# Reading an antibody interface on a Rieske protein

The surface this antibody covers combines short strands, loops and a small helix, with acidic side chains beside a hydrophobic patch. It belongs to a bacterial Rieske 2Fe-2S domain-containing protein. All structures and binding effects here come from computation, not measurement.

Target sequence: MKASSDYSPGTSRPAGEYPVGQASDFSERQARVFVINGIEIGVYRRGSRFYAYRNTCPHQGGPVCEGMVLGKVEPNVEGDRTITGERFSEDLLHIVCPWHGYEYDLTTGRCVTDSRMRLRTHDVVQRGEELYVRA

Starting antibody Fv: VH: EVQLQESGPGLVKPSETLSLTCTVSGDSVTNSHWNWIRQPPGRALEWMGYISLGGRTYYSLSLRSRITISRDTSKNQYSLRLSSVTAADTAMYYCALIDQSSYALAYWGQGTTVTVSS VL: DIVLTQSPSSLSASVGDRVTITCRASESIKKMRYSFLHWFQQKPGKAPKLLIYLASILQSGVPSRFSGSGSGTDFTLTISSLQPEDFATYYCQQYTFPSSTFGQGTKLEIK

Structure prediction before any mutation:
Amino acid sequence: MKASSDYSPGTSRPAGEYPVGQASDFSERQARVFVINGIEIGVYRRGSRFYAYRNTCPHQGGPVCEGMVLGKVEPNVEGDRTITGERFSEDLLHIVCPWHGYEYDLTTGRCVTDSRMRLRTHDVVQRGEELYVRA
Amino acid sequence: EVQLQESGPGLVKPSETLSLTCTVSGDSVTNSHWNWIRQPPGRALEWMGYISLGGRTYYSLSLRSRITISRDTSKNQYSLRLSSVTAADTAMYYCALIDQSSYALAYWGQGTTVTVSS
Amino acid sequence: DIVLTQSPSSLSASVGDRVTITCRASESIKKMRYSFLHWFQQKPGKAPKLLIYLASILQSGVPSRFSGSGSGTDFTLTISSLQPEDFATYYCQQYTFPSSTFGQGTKLEIK
């Protein structure tokens, strides 16, 4: 998918880079999915960094970028040391495939429970506010 | 904050097609799974189906032969079509979205009543 | 489809009571380390409100007297000290590939 913008003479975009919008279009913990050369690619924001993965779970092909993004599960400990449930940590985020629940590190794409599996990674290039995905 | 509003005719004749639209306002319309849930009067909630952020559709087994869910991302809307309706399809219809951080239906419309009657 | 069976179907209780509602799935809804089981509160004429997600995690803005537990097939919603605003119908929901289902509901009434 290619987005058109206002005319900008002298501006060039290297071959194989596809616009995916501006940095401000992306929320934490949520993917935006794009179709690039017939391939679905999910783009994630984590702070000032961006990560892109093919929307295909290596387990059995599920749409991994449509799954949830979770932090580490921790007990919710009150000031009196009682536990009133659980909460998610902000420290380590996982992408969780919606088909079978396999988890992938958001920043590396590596499966957390099976080192043989990883998401197909694509580079994200940022020029000012504009974001591009190499595919 | 995400807000959802169902709209469509409140009365549909038997054998015709029920058609509803959900308008989403606020953020992130393409960042969710877009659900329809219904509730017949005095009865339990019934999940009908959803369209995913990637455009994939999943329907309950009991409805899959009659249901179509679609979206129009340019209008921030998604819709429900249910064909060949009967009185059993009389219900309150809700649109609802999951939160990708919890995978749970955190955002619901106020609902709209549809009556199937001649 | 996975059937969710809630117990009891209805319950009468007084303000201050501890209330326990169960939800049993016809097959395991655990995917890896998560059980995709959610709890909702619904008052008459209103849309459902999410209380607990992933079996045990309290939704933001929900009072801490609500808690959830369980994994796999057997799940429990607990209200530790019932308040007047807690009289409602409660639903469990599973949301696993490729579909979702709701339990039949538990109506909690004033005794």

Numbering is sequential along each chain. Antibody residues are marked heavy or light; all others belong to the target. Initially, the heavy chain surrounds Gln30 and Glu66, while the light chain covers Met68, Leu70, Phe88 and Glu103. Each round modifies the current lead, beginning with this Fv.

## Round 1

What do heavy S101A and light F97Y do?

Prediction: The pair is predicted to be harmless, ranking about level, and is not kept. Heavy position 101 only grazes the target either way. Light Tyr97 adds Pro63 and Pro98 to the existing Trp99 contact, but heavy Arg56 leaves Pro63, perhaps evening the exchange.

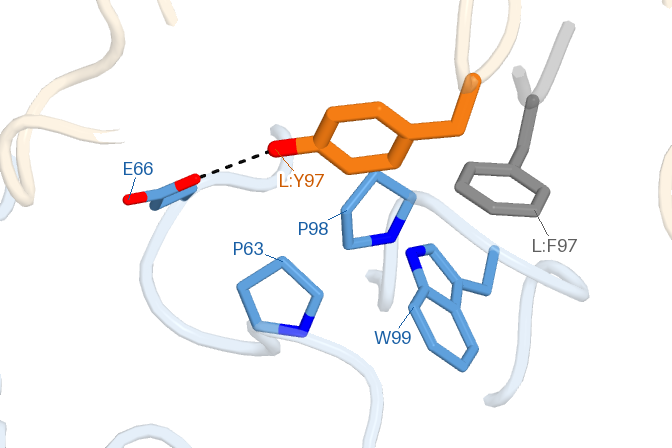
Light F97Y near Pro63, Pro98 and Trp99, with the old side chain gray, the new one orange and target residues blue. The close-ups each come from a single predicted structure, whose polar contacts are dashed; a bond that most other predictions lack is treated as absent in the text.

## Round 2

How do heavy V29T, heavy T30R and light M32R fare together?

Prediction: The set is computed to be favorable and becomes the current lead. In CDR-L1, light Arg32 retains methionine's packing on Gly101 and Tyr102, reaches His100, and hydrogen-bonds to Tyr102 and Thr113. Arginine's long stem and polar tip plausibly suit both jobs. In CDR-H1, heavy Thr29 gains contacts from Asp25 to Ser27, while heavy Arg30 only brushes the surface. Credit cannot be divided among them.

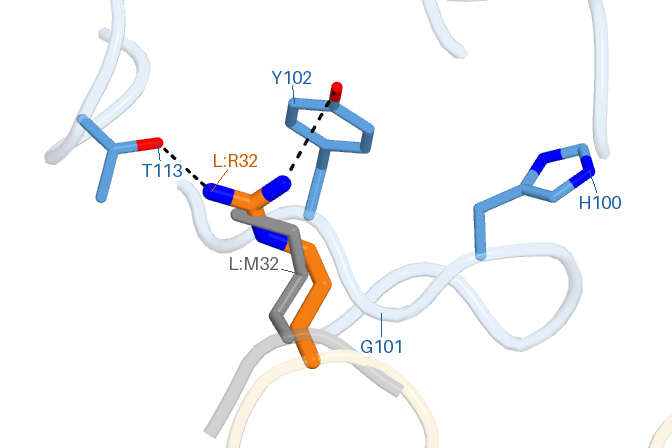
Light M32R beside His100, Gly101, Tyr102 and Thr113.

## Round 3

What follows from heavy N31H and heavy Y103R?

Prediction: They are predicted to be severely damaging. Heavy position 31 trades a hydrogen bond to Gln30 for one to target Arg32. In CDR-H3, heavy Arg103 bonds to the Glu66 backbone and still touches Met68, but loses tyrosine's packing on Gly67. A flat ring may cover this side-chain-free spot better.

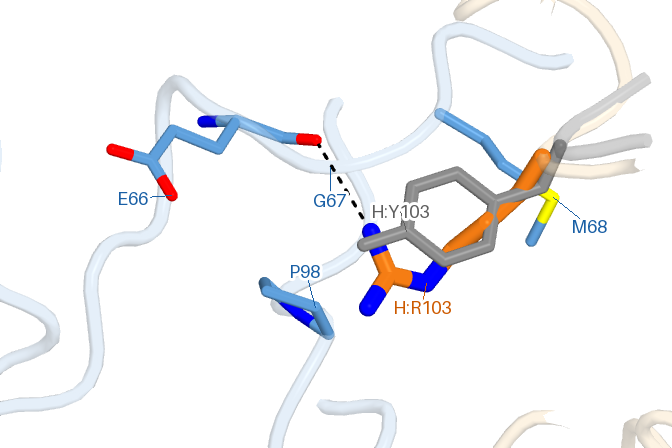
Heavy Y103R near Glu66, Gly67 and Met68.

## Round 4

How does the design respond to light Y34F and light P98K?

Prediction: The variant is superior by the score and takes over as the current lead. Light Phe34 gives up the Glu103 hydrogen bond and the Phe88 contact, but stays against Met68, Leu70 and Val96. This largely nonpolar patch apparently needs no hydroxyl. In CDR-L3, light Lys98 rests on Trp99, where proline made no lasting contact. Either change could be responsible.

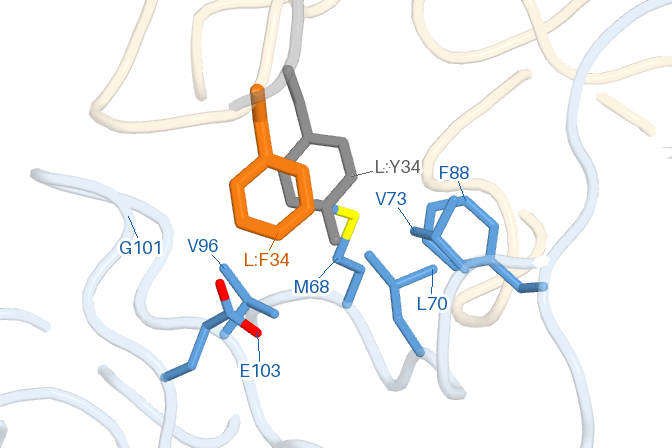
Light Y34F among Met68, Leu70, Val96 and Glu103.

## Round 5

What happens with heavy T29V, light R32G and light F34Y?

Prediction: This combination is computed to be strongly unfavorable. Light Gly32 replaces arginine's packing from His100 to Tyr102 with backbone bonding to His100. Heavy Val29 abandons the Asp25 to Ser27 stretch, and light Tyr34 regains the Glu103 bond. Removing the arginine side chain is a plausible cause, though it is not tested alone.

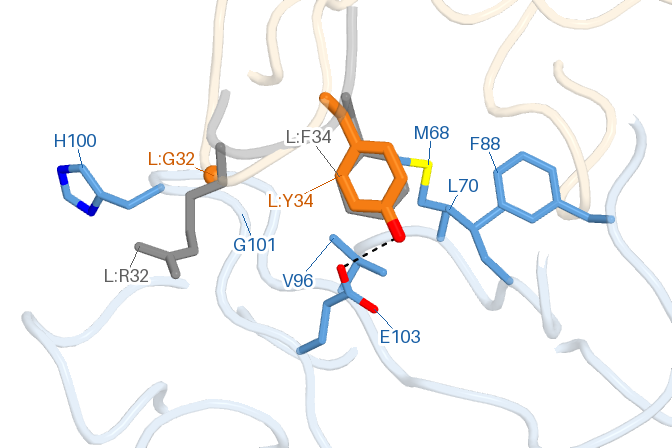
Light F34Y and light R32G near Met68, Leu70, His100 and Glu103.

## Round 6

Where do heavy L53R, heavy Q100L and light K31R leave the design?

Prediction: It is far inferior by the score. Heavy Gln100 hydrogen-bonds to Gln30 and the backbone of Ala31, Cys65, Gly67 and Val69. Leucine, lacking an amide tip, merely leans on Gln30, which probably explains much of the drop. Heavy Arg53 also loosens the Glu66 contact, and light position 31 moves from Pro98 and Trp99 to His100.

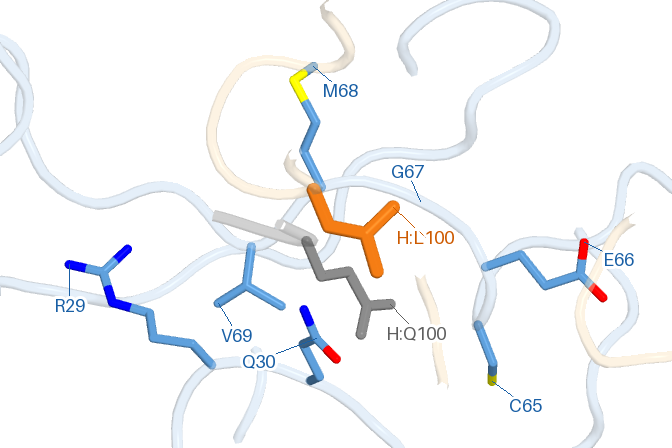
Heavy Q100L near Gln30, Cys65, Gly67 and Val69.

## Round 7

What is the effect of heavy L53F, heavy Y103M and light S56G?

Prediction: Together they are predicted to be harmful. In CDR-H2, heavy Phe53 contacts Val33 instead of Glu66. Heavy Met103 still covers Gly67 and Met68 but loses tyrosine's packing and backbone bond at Glu66. Light Gly56 drops a marginal Glu86 contact. Thinner packing around Glu66 may be the cost.

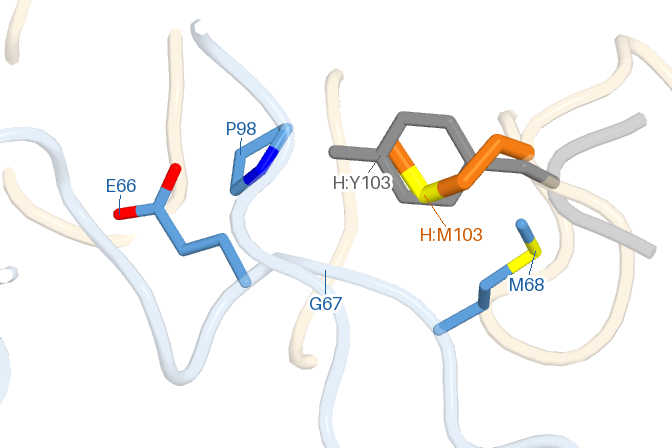
Heavy Y103M beside Glu66, Gly67 and Met68.

## Round 8

How do heavy G54H and heavy Q100Y turn out?

Prediction: A very damaging result is predicted. Heavy His54 touches Val33 and Glu40 but forfeits glycine's backbone bond to Glu66. Heavy Tyr100 lies against Glu66, with none of glutamine's hydrogen bonds. Since leucine loses them too, the site seems to call for a slender amide.

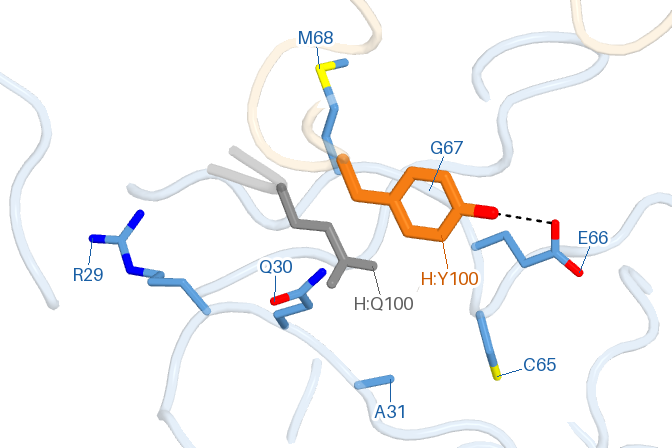
Heavy Q100Y near Gln30, Ala31, Cys65, Glu66 and Gly67.

## Round 9

What comes of heavy L53T, heavy G54R and light F34W?

Prediction: The trio is computed to be unfavorable. Heavy Arg54 forms a salt bridge with Glu40, yet positions 53 and 54 of the heavy chain both let go of Glu66. Light Trp34 bonds to Glu103 and reaches Phe88 but leaves Val96. The new polar contacts apparently fail to repay those losses.

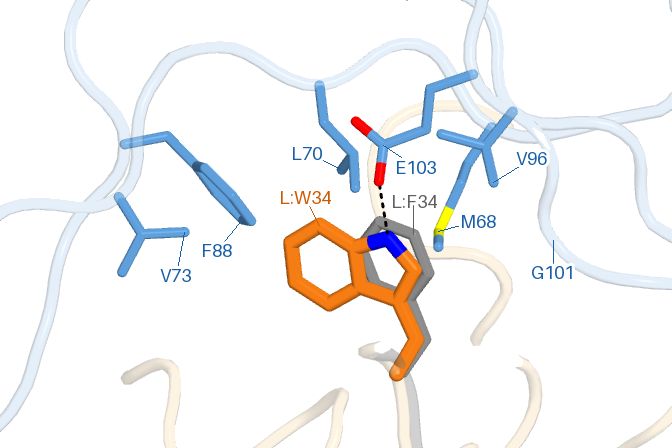
Light F34W among Met68, Leu70, Phe88, Val96 and Glu103.

## Round 10

How do heavy L53K, heavy S101G and light I57V compare with the current lead?

Prediction: They are inferior by the score. Heavy Lys53 keeps Glu66 and adds Val33 and a bond to the Ala31 backbone, while light Val57 holds Phe88 as isoleucine does. Heavy Gly101 loses Arg29, and heavy Gln100 loses its Gln30 bond. These mixed shifts offer no clear explanation.

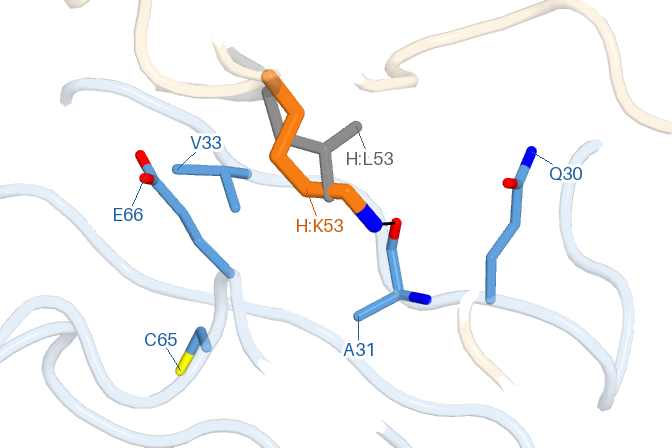
Heavy L53K near Ala31, Val33 and Glu66.

## Round 11

What if heavy H33D accompanies heavy R56W?

Prediction: The pair is predicted to be highly harmful, and the model cannot place the antibody reliably. New contacts are therefore unknown. In the current lead, heavy His33 grips Glu66 and heavy Arg56 forms salt bridges with Glu40 and Glu66. Removing a positive charge and adding a negative one probably clashes with this acidic site.

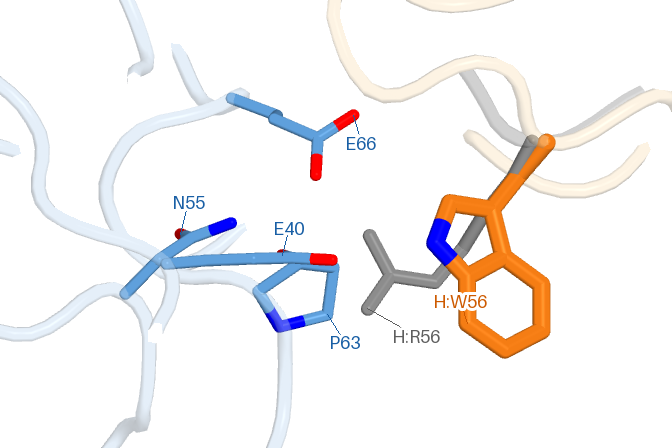
Heavy R56W, with the variant laid onto the earlier design's pose, near Glu40, Pro63 and Glu66.

## Round 12

What do heavy L53V and light S56T bring?

Prediction: An unfavorable outcome is computed. Heavy Val53 still meets Glu66, and light Thr56 turns a faint Glu86 contact into a hydrogen bond, so the local contacts do not explain it. Farther away, heavy Gln100 loses its Gln30 bond and its packing on Met68 and Val69.

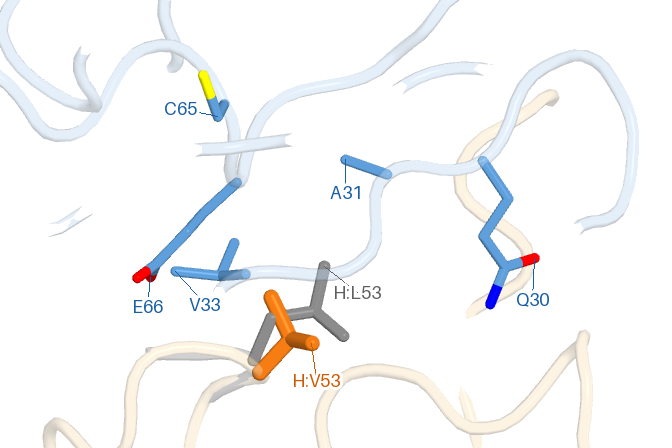
Heavy L53V near Val33 and Glu66.

## Round 13

How does heavy T29V fare alongside heavy S32Y?

Prediction: This pairing is predicted to be advantageous and becomes the current lead. Heavy Tyr32 packs against Gln30 and hydrogen-bonds to it, where serine hardly reaches. Heavy Val29 has no lasting contact, but neighboring heavy Arg30 now engages Phe34 and the Val33 backbone, despite the like charge of target Arg32. CDR-H1 seems to find a better seat. Heavy Gln100 sheds the same contacts as in round 12, so those losses alone need not be decisive.

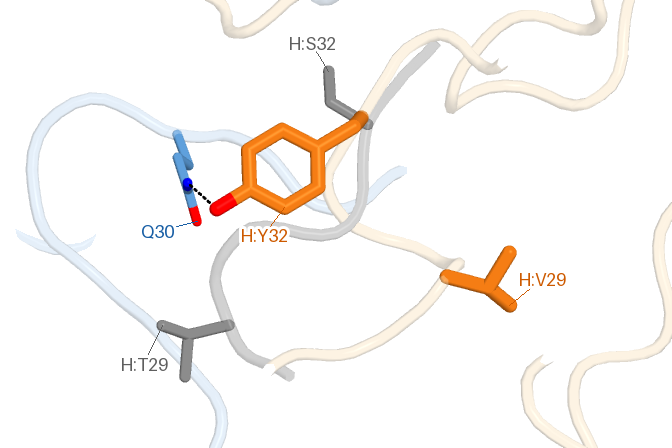
Heavy T29V and heavy S32Y, with Gln30 drawn and the old binder laid onto the new pose.

## Round 14

What results from heavy H33D and light L58V?

Prediction: The changes are predicted to be harmful. Heavy Asp33 loses histidine's packing and backbone bond at Glu66, and heavy Gly54 also releases that residue. Light position 58 gives up only a glancing Glu86 contact, so repulsion between aspartate and Glu66 is the likelier cause.

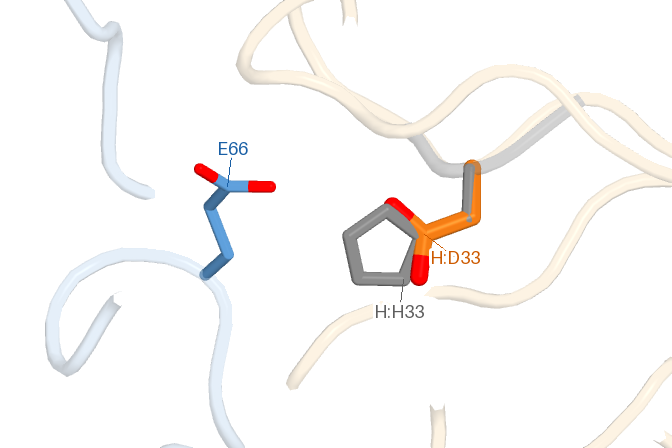
Heavy H33D beside Glu66.

## Round 15

What do heavy N31L and heavy Y103R do together?

Prediction: The design is markedly inferior by the score. Heavy Leu31 touches target Arg32 but lacks asparagine's hydrogen bond to it and the Gln30 contact. Heavy Arg103 keeps only Met68, losing Gly67 and the Glu66 backbone bond. As in round 3, both positions change, so the blame cannot be separated.

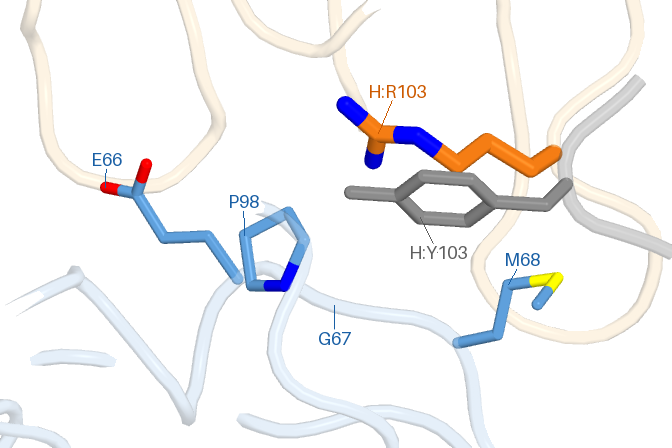
Heavy Y103R near Glu66, Gly67 and Met68.

## What this target wants

The best design comes from round 13 and ranks far above the start, with a confidently modelled interface. It carries heavy T30R and S32Y and light M32R, Y34F and P98K.

Final sequence: VH: EVQLQESGPGLVKPSETLSLTCTVSGDSVRNYHWNWIRQPPGRALEWMGYISLGGRTYYSLSLRSRITISRDTSKNQYSLRLSSVTAADTAMYYCALIDQSSYALAYWGQGTTVTVSS VL: DIVLTQSPSSLSASVGDRVTITCRASESIKKRRFSFLHWFQQKPGKAPKLLIYLASILQSGVPSRFSGSGSGTDFTLTISSLQPEDFATYYCQQYTFKSSTFGQGTKLEIK

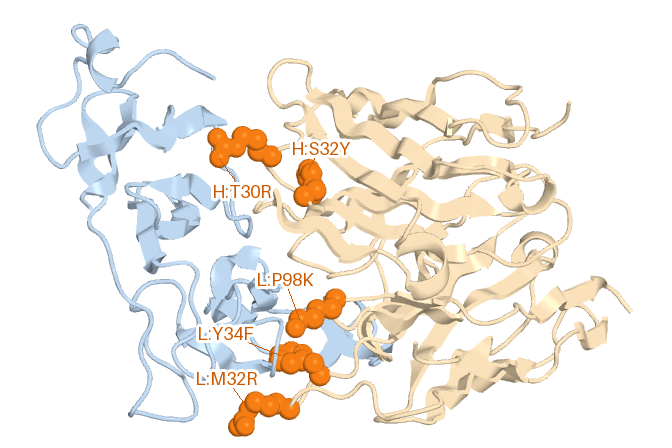
The final complex, with the target pale blue, the binder pale orange and side chains that differ from the start as orange spheres.

The predictions favor a heavy chain that surrounds Glu66 with His33, Ser52, Leu53, Gly54 and Arg56, the arginine also pairing with Glu40. They favor an amide at heavy 100 to bond with the target backbone, tyrosine at heavy 103 over Gly67 and Met68, and heavy Asn31 and Tyr32 against Gln30.

On the light chain, they favor phenylalanine at 34 on the Met68, Leu70 and Val96 patch, a long arginine at 32 along His100 to Tyr102, and lysine at 98 against Trp99. Light Arg33 supplies the salt bridge to Glu103.

They disfavor an acid facing Glu66, leucine or tyrosine at heavy 100, arginine at heavy 103, bulk at heavy 54 and glycine at light 32. No tested replacement of heavy Leu53 improves the lead. Because every round combines changes, these preferences remain inferences, and an added hydrogen bond or salt bridge does not by itself ensure stronger predicted binding.